Student: What is the starting design, and how does it sit on its target?

The target, a nuclear transport factor 2 family protein from Pseudomonadota, or possibly one domain of it: MSNDLLSPALAAAVQRYFDVLYECDLEKFDRLFHPACHLFTVVDGAEKVLTLAAYREVITARQSPMSQGHPREEALIAAFPLSGDIAMFRLRVRLGTVVYQDHIHFVRSGDEWRIAAKLYAPDC

The starting design, an 81-residue minibinder: QEESAEERFLRLAKAFAELLKDPGYDSEEAIKLARSLVRMFRSEEGDTLRERLEAIAEEDGEKESAEEFIESVEEFLNSFA

Computed backbone of the complex, before any changes:
Amino acid sequence: MSNDLLSPALAAAVQRYFDVLYECDLEKFDRLFHPACHLFTVVDGAEKVLTLAAYREVITARQSPMSQGHPREEALIAAFPLSGDIAMFRLRVRLGTVVYQDHIHFVRSGDEWRIAAKLYAPDC
Amino acid sequence: QEESAEERFLRLAKAFAELLKDPGYDSEEAIKLARSLVRMFRSEEGDTLRERLEAIAEEDGEKESAEEFIESVEEFLNSFA
Repeated sequence: MSNDLLSPALAAAVQRYFDVLYECDLEKFDRLFHPACHLFTVVDGAEKVLTLAAYREVITARQSPMSQGHPREEALIAAFPLSGDIAMFRLRVRLGTVVYQDHIHFVRSGDEWRIAAKLYAPDC
Repeated sequence: QEESAEERFLRLAKAFAELLKDPGYDSEEAIKLARSLVRMFRSEEGDTLRERLEAIAEEDGEKESAEEFIESVEEFLNSFA
């Protein structure tokens, strides 16, 4: 399942997600993430939940892959449109020494696609 | 105000390490500590701090540098993907 089935606007939003992680650009972050976004993972049986504000602190503190000169390692694995205004993606992104797989949930908010939820786990 | 920059860094580093011993640690608290530690160490104003921390490590005969510790803090921040 490739980008052949994506609208240009939604494909651009996925690219902006990759750009935010690569650059750690807070202006791009603030435009892409829905204010109500939460992040979820489970590590060794322990649930970890972040508000958007907490995740923004992570992005702020992080030394970006771009500033470190890292090559980009990003993939769209699968796309699951639900309606004209809701879609979920399985994405794969390297961050430092770990590759993460994400379930990224987009909603259309006004004229923009915004991320409403991110669930993630390392790809072992 | 009487606490030196290196004393503050070491105190926060200890607090961070102690916090992470509990698998149910408060992620927001841990992230705030991590951000403070990285900002102190990596900022342009941190040159004096890095020098002083290096001197303390050499005086104490410690093998693990503040740089190695900060790299582990940065890995922690990356764990939120």

Tutor: All the structures and outcomes here come from computational prediction, not from an assay. The binder's second helix lays E28, I31 and R35 against a target surface that includes L50, A54, E57, V58 and A61. Nearby, the binder's loop residues P23 and Y25 meet the target's K48. At the end of the fourth helix and in the short tail, the binder's L77, N78, F80 and A81 reach target residues including Y55, V58, R62, Y100 and Y120. Each round is compared with the baseline, the leading design at that point.

Student: The opening round tries F80I in the binder. How does it do?

Tutor: It underperforms the baseline in silico. In the tail, F80 rests against the target's hydrophobic L50 and V58. Isoleucine keeps V58, picks up Y55 and makes a backbone hydrogen bond to R62, but loses L50. The binder's A81 also gives up its own bond to R62. The smaller, branched side chain may cover this patch less well.

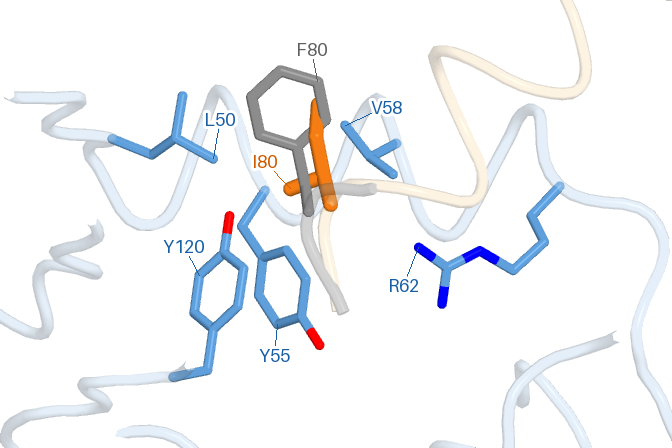
F80I beside the target's L50, Y55, V58, R62 and Y120, with the old side chain gray, the new one orange and target residues blue. In every panel, a dashed line is a polar contact in that particular model; the text follows the consensus of the predictions, so the two can differ.

Student: What about R35F, on the second helix?

Tutor: This also underperforms in silico. Phenylalanine touches the target's E57, T60 and A61 as arginine does, but cannot form the salt bridge to E57. The lost charge pairing and the bulky ring are both possible causes, and this round cannot separate them.

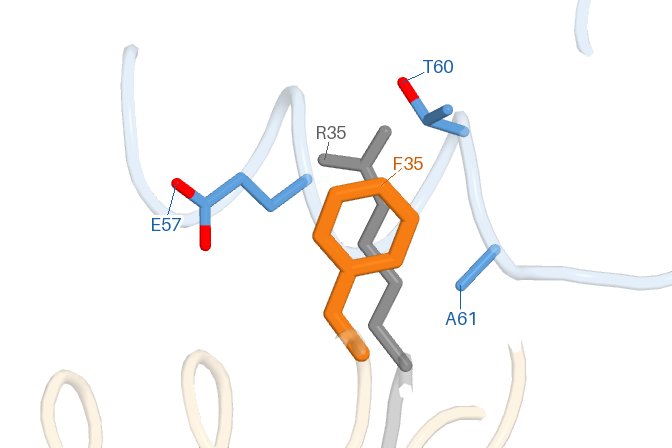
R35F with the target's E57, T60 and A61.

Student: And F80M?

Tutor: Methionine underperforms phenylalanine in silico. It still reaches the target's L50 and V58, while the binder's A81 trades a backbone bond to R62 for one to K118. Touching the same residues is apparently not enough; a flexible chain may seat the tail differently from a rigid ring.

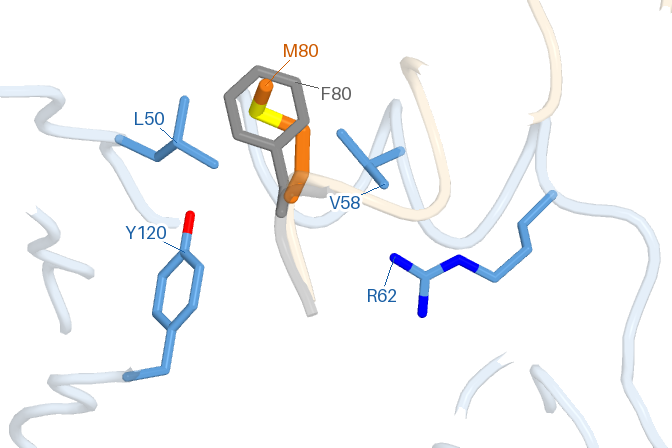
F80M among the target's L50, V58, R62 and Y120.

Student: What happens with F80A?

Tutor: It underperforms by a wide margin in silico. The prediction no longer places the binder reliably, so there are no new contacts to read. A methyl group is probably too small to cover the target's L50 and V58.

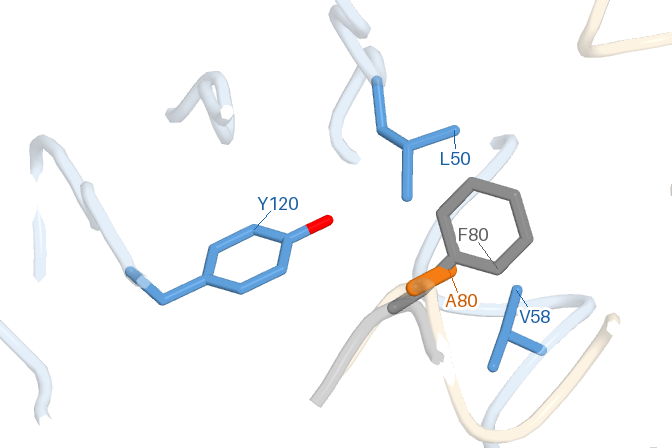
F80A near the target's L50, V58 and Y120.

Student: How does S27I fare?

Tutor: It outperforms the baseline in silico and is carried forward. On the second helix, serine only grazes the target's K48 and L50, whereas isoleucine sits against both. The carbon stretch of a lysine side chain is nonpolar, so together with the leucine it plausibly offers a good hydrophobic surface. The binder's A81 also gains a backbone bond to the target's K118.

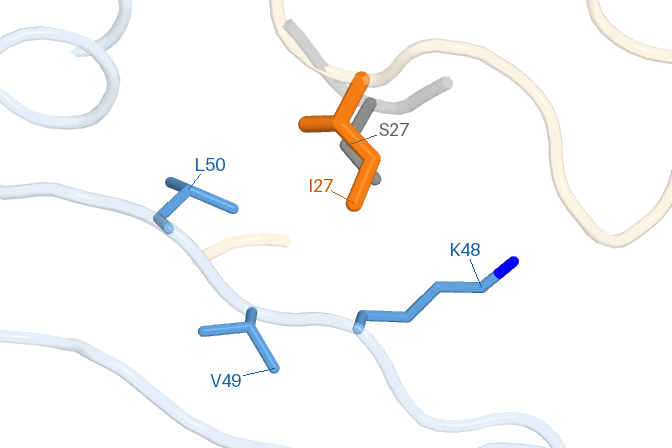
S27I next to the target's K48, V49 and L50.

Student: And I27A, at that same position?

Tutor: Alanine underperforms in silico, so I27 stays. Contact with the target's K48 disappears and L50 is only brushed. With both serine and alanine trailing isoleucine, the position seems to need enough nonpolar bulk to span the gap.

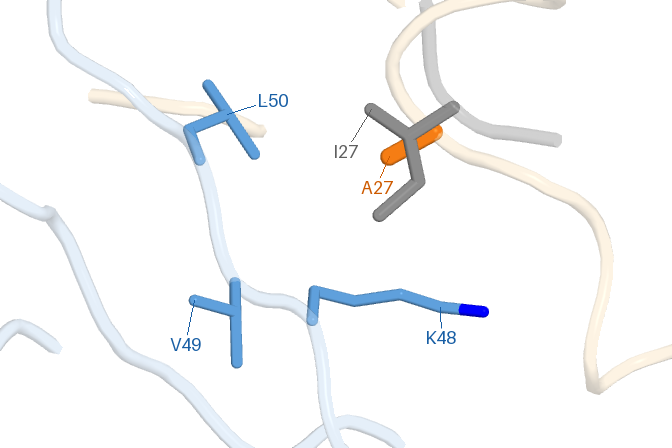
I27A with the target's K48, V49 and L50.

Student: What does the pair R42N/F80Y do?

Tutor: Together they underperform the baseline in silico. On the second helix, R42 has only a faint contact with the target's Q63, and asparagine makes no lasting one. Y80 keeps the target's L50 and V58 and adds K48, while the binder's A81 loses its backbone bond to R62. Neither substitution is tried alone, so the blame cannot be assigned.

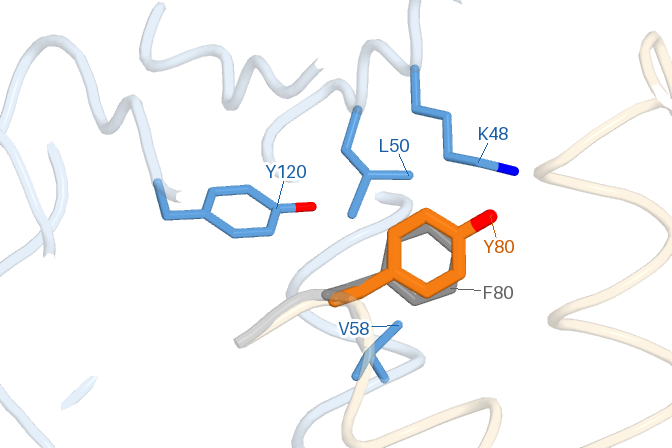
F80Y beside the target's K48, L50, V58 and Y120.

Student: How about S79M, at the end of the fourth helix?

Tutor: In silico it underperforms heavily. Serine and methionine alike only skim the target's Y100 and Y120, so the contacts do not explain the drop.

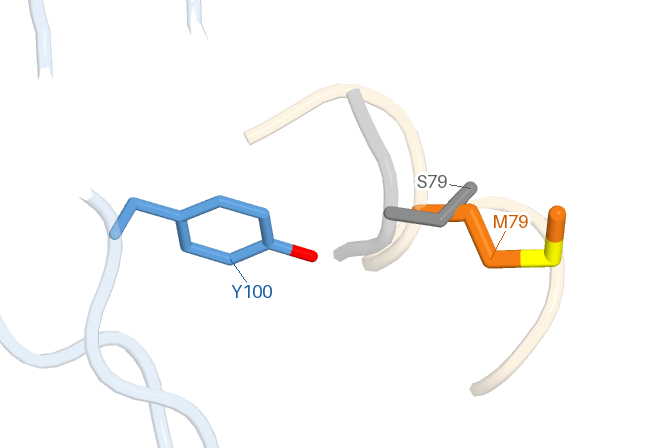
S79M near the target's Y100.

Student: What comes of R35L?

Tutor: Leucine underperforms badly in silico. Arginine pairs with the target's E57 and lies against A61, but with leucine the complex has no dependable modelled arrangement. Like phenylalanine, it puts a sizeable hydrophobic group next to an acidic residue, which may be a poor match.

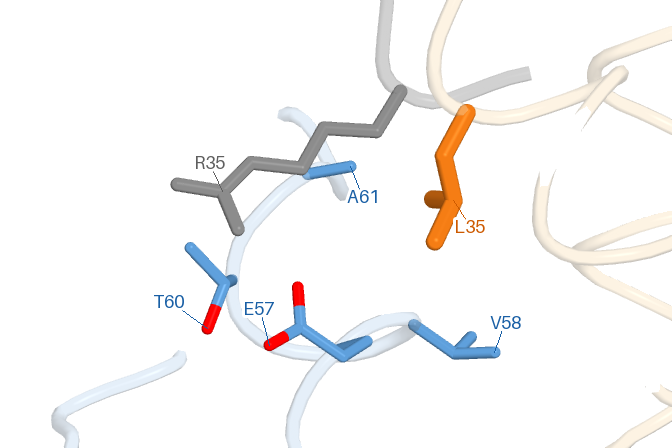
R35L with the target's E57, V58, T60 and A61.

Student: And S79W?

Tutor: It underperforms sharply in silico, and the binder's placement again becomes uncertain. Although serine hardly meets the target's Y100 and Y120, both larger replacements do much worse. I infer that there is little room here, or that serine helps shape the turn into the tail.

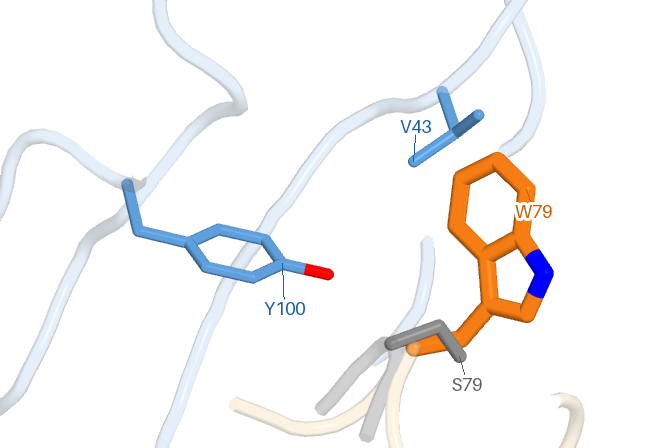
S79W near the target's V43 and Y100.

Student: What is the outcome for F80I/A81S?

Tutor: The pair outperforms the baseline in silico, and both substitutions are kept. I80 now contacts the target's L50, Y55 and V58, and its backbone bonds to R62. S81 lacks alanine's bond to R62, but retains the backbone bonds to Y55 and K118, stays against Y100 and Y120, and adds a hydrogen bond to D102. Farther off, the binder's Y25 gains a backbone bond to the target's K48, and its E28 bonds to the target's T51.

Student: Given the earlier result for F80I, does serine get the credit?

Tutor: Not by itself. A hydroxyl is a natural partner for the target's D102, but A81S is never tried alone, and the earlier F80I design also lacked I27. The gain belongs to the pair in this background.

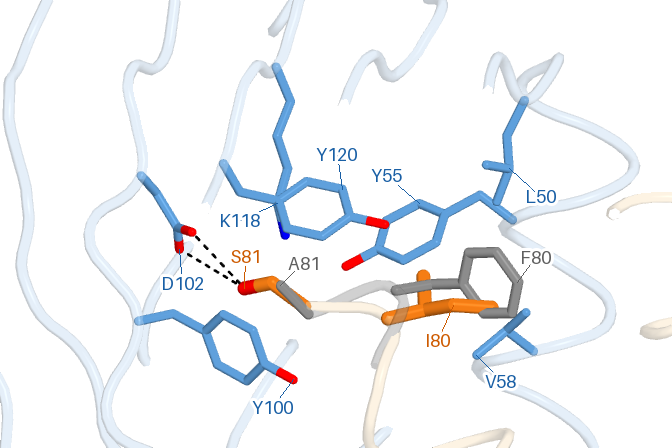
F80I/A81S among the target's L50, Y55, V58, Y100, D102, K118 and Y120.

Student: Where does I27W/S81W land?

Tutor: It underperforms the baseline greatly in silico. W27 adds the target's T41 and V43 to K48 and L50, and W81 extends to L21, V93 and L95 while keeping hydrogen bonds to Y55, D102 and K118. Yet the binder's L77 loses its contacts with the target's V58, A61 and R62. One or both rings may push the fourth helix out of place, so a wider footprint need not mean a better fit.

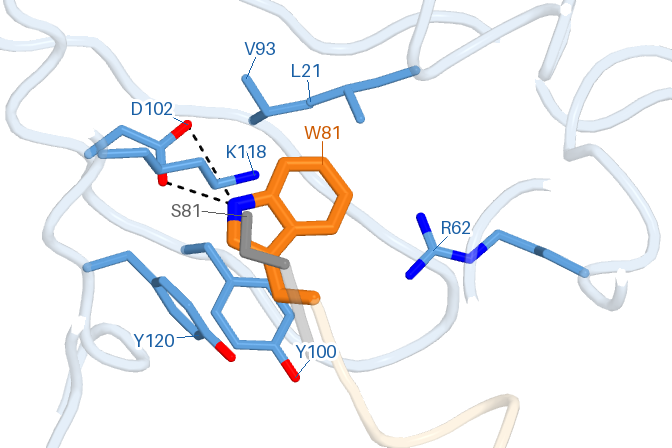
S81W among the target's L21, R62, V93, Y100, D102, K118 and Y120.

Student: What about R35A?

Tutor: Alanine outperforms arginine in silico and joins the baseline. The salt bridge to the target's E57 goes, as does contact with T60, leaving only light touches on E57 and A61. Those contacts do not explain a gain, but the salt bridge is evidently dispensable in this design. That makes bulk a likelier reason for the phenylalanine and leucine results, although they come from earlier baselines. A small side chain may let the helix settle more easily.

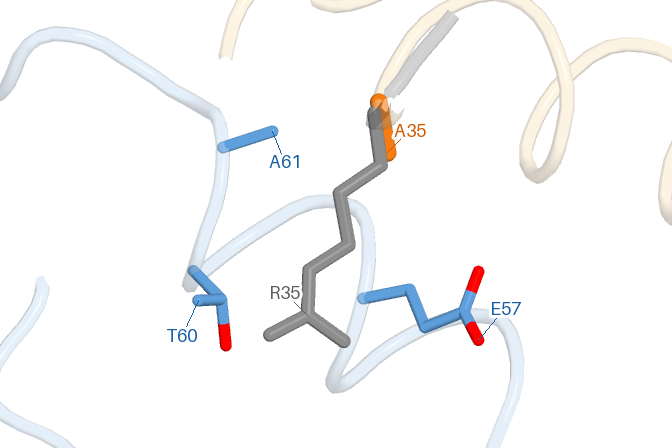
R35A facing the target's E57, T60 and A61.

Student: How does I31V compare?

Tutor: It ties with the baseline in silico, and I31 is retained. On the second helix, isoleucine meets the target's L50 and V58, while the shorter valine reaches only V58. The binder's E28 picks up contact with L50, which may compensate.

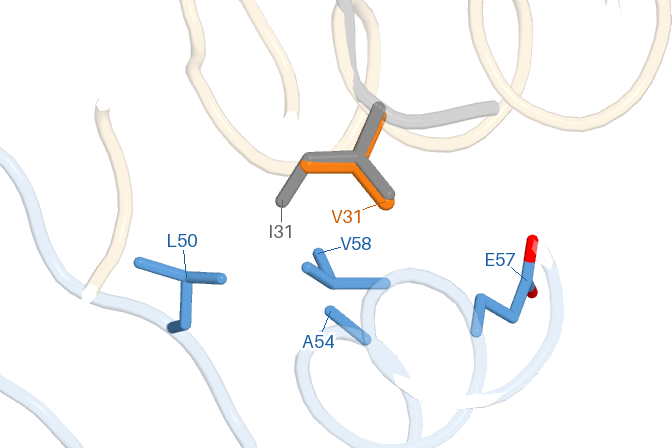
I31V with the target's L50, A54, E57 and V58.

Student: And L77S, on the fourth helix?

Tutor: That substitution underperforms by a long way in silico. Serine keeps the backbone bond to the target's R62 but loses leucine's contact with A61, and the binder's N78 no longer bonds to R62. Leucine's nonpolar bulk probably holds this helix end in position, and may support the binder's own fold too.

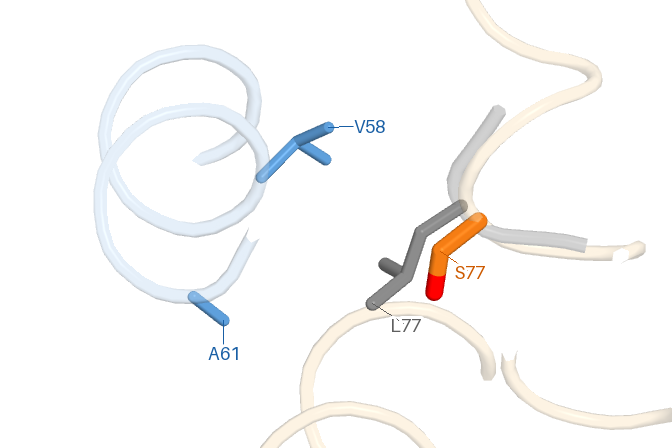
L77S near the target's V58 and A61.

Student: What does P23A/A35T give?

Tutor: The result is about level in silico, so neither is adopted. In the loop, A23 preserves proline's bond to the target's K48, as a backbone interaction can. T35 sits more closely against the target's E57 and A61 than alanine, while the binder's L77 loses A61. Both look tolerable, though opposing effects could be cancelling.

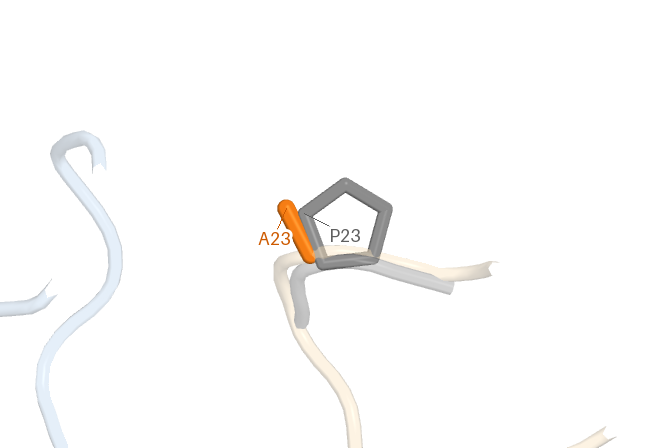
P23A, with no target residue close enough to be drawn.

Student: How does E28P do?

Tutor: Proline underperforms glutamate in silico. It stays against the target's A54 but loses the hydrogen bonds to T51 and its backbone, while the binder's I31 gains the target's A54 and E57. The missing bonds could matter, or proline's ring could be constraining the second helix.

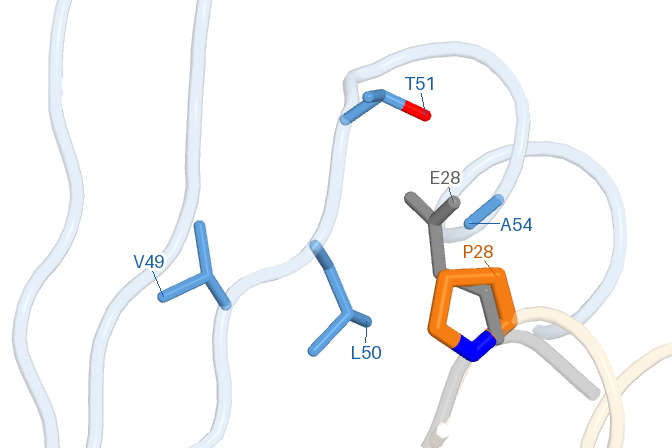
E28P beside the target's V49, L50, T51 and A54.

Student: And E28V?

Tutor: Valine roughly matches the baseline in silico, and E28 stays. It too keeps the target's A54 and gives up the bonds to T51; the binder's I31 gains A54 and its L77 loses A61. Since those bonds can go at no clear cost, proline's effect on the backbone is the likelier explanation for the previous round.

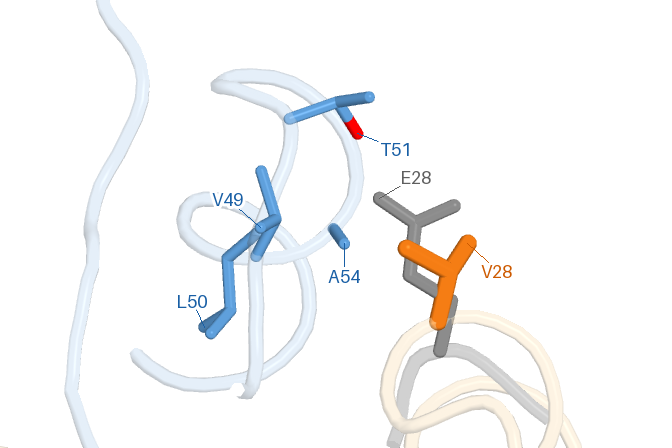
E28V beside the target's V49, L50, T51 and A54.

Student: Which design comes out best overall?

Tutor: The one carrying S27I/R35A/F80I/A81S. It far outperforms the starting design in silico and its interface is predicted with confidence, though whether it really binds is unknown.

Its sequence is: QEESAEERFLRLAKAFAELLKDPGYDIEEAIKLAASLVRMFRSEEGDTLRERLEAIAEEDGEKESAEEFIESVEEFLNSIS

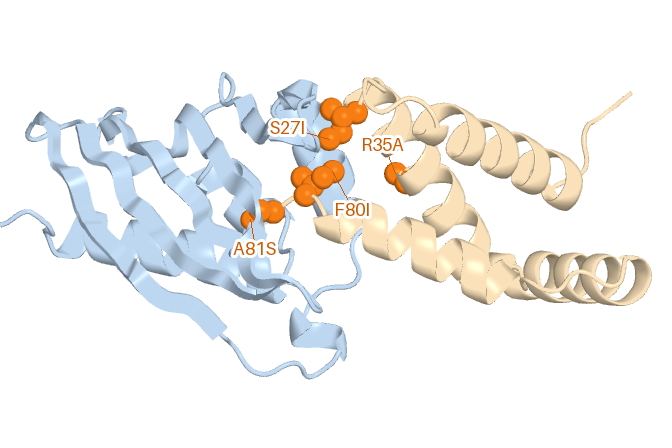
The whole final complex, with the target pale blue, the binder pale orange and the side chains that differ from the start as orange spheres.

Student: So what does this target want from a binder?

Tutor: The predictions favor hydrophobic cover for the target's K48, L50, V58 and A61. On the binder, that means isoleucine at 27, isoleucine or valine at 31, leucine at 77 and a substantial nonpolar residue at 80. Phenylalanine leads at 80 in the starting design, while isoleucine comes out ahead when paired with S81 and with I27 already present.

They also favor a tail that hydrogen bonds, largely through its backbone, to the target's Y55, R62, Y100 and K118, with the binder's N78 reaching R62 and a small polar residue at 81 meeting D102. Binder position 35 does best with something small, and position 28 accepts glutamate or valine.

The modelled outcomes argue against bulky hydrophobic residues at binder positions 35 and 79, tryptophans at 27 and 81 together, proline at 28, and shrinking 27, 77 or 80 to a very small side chain.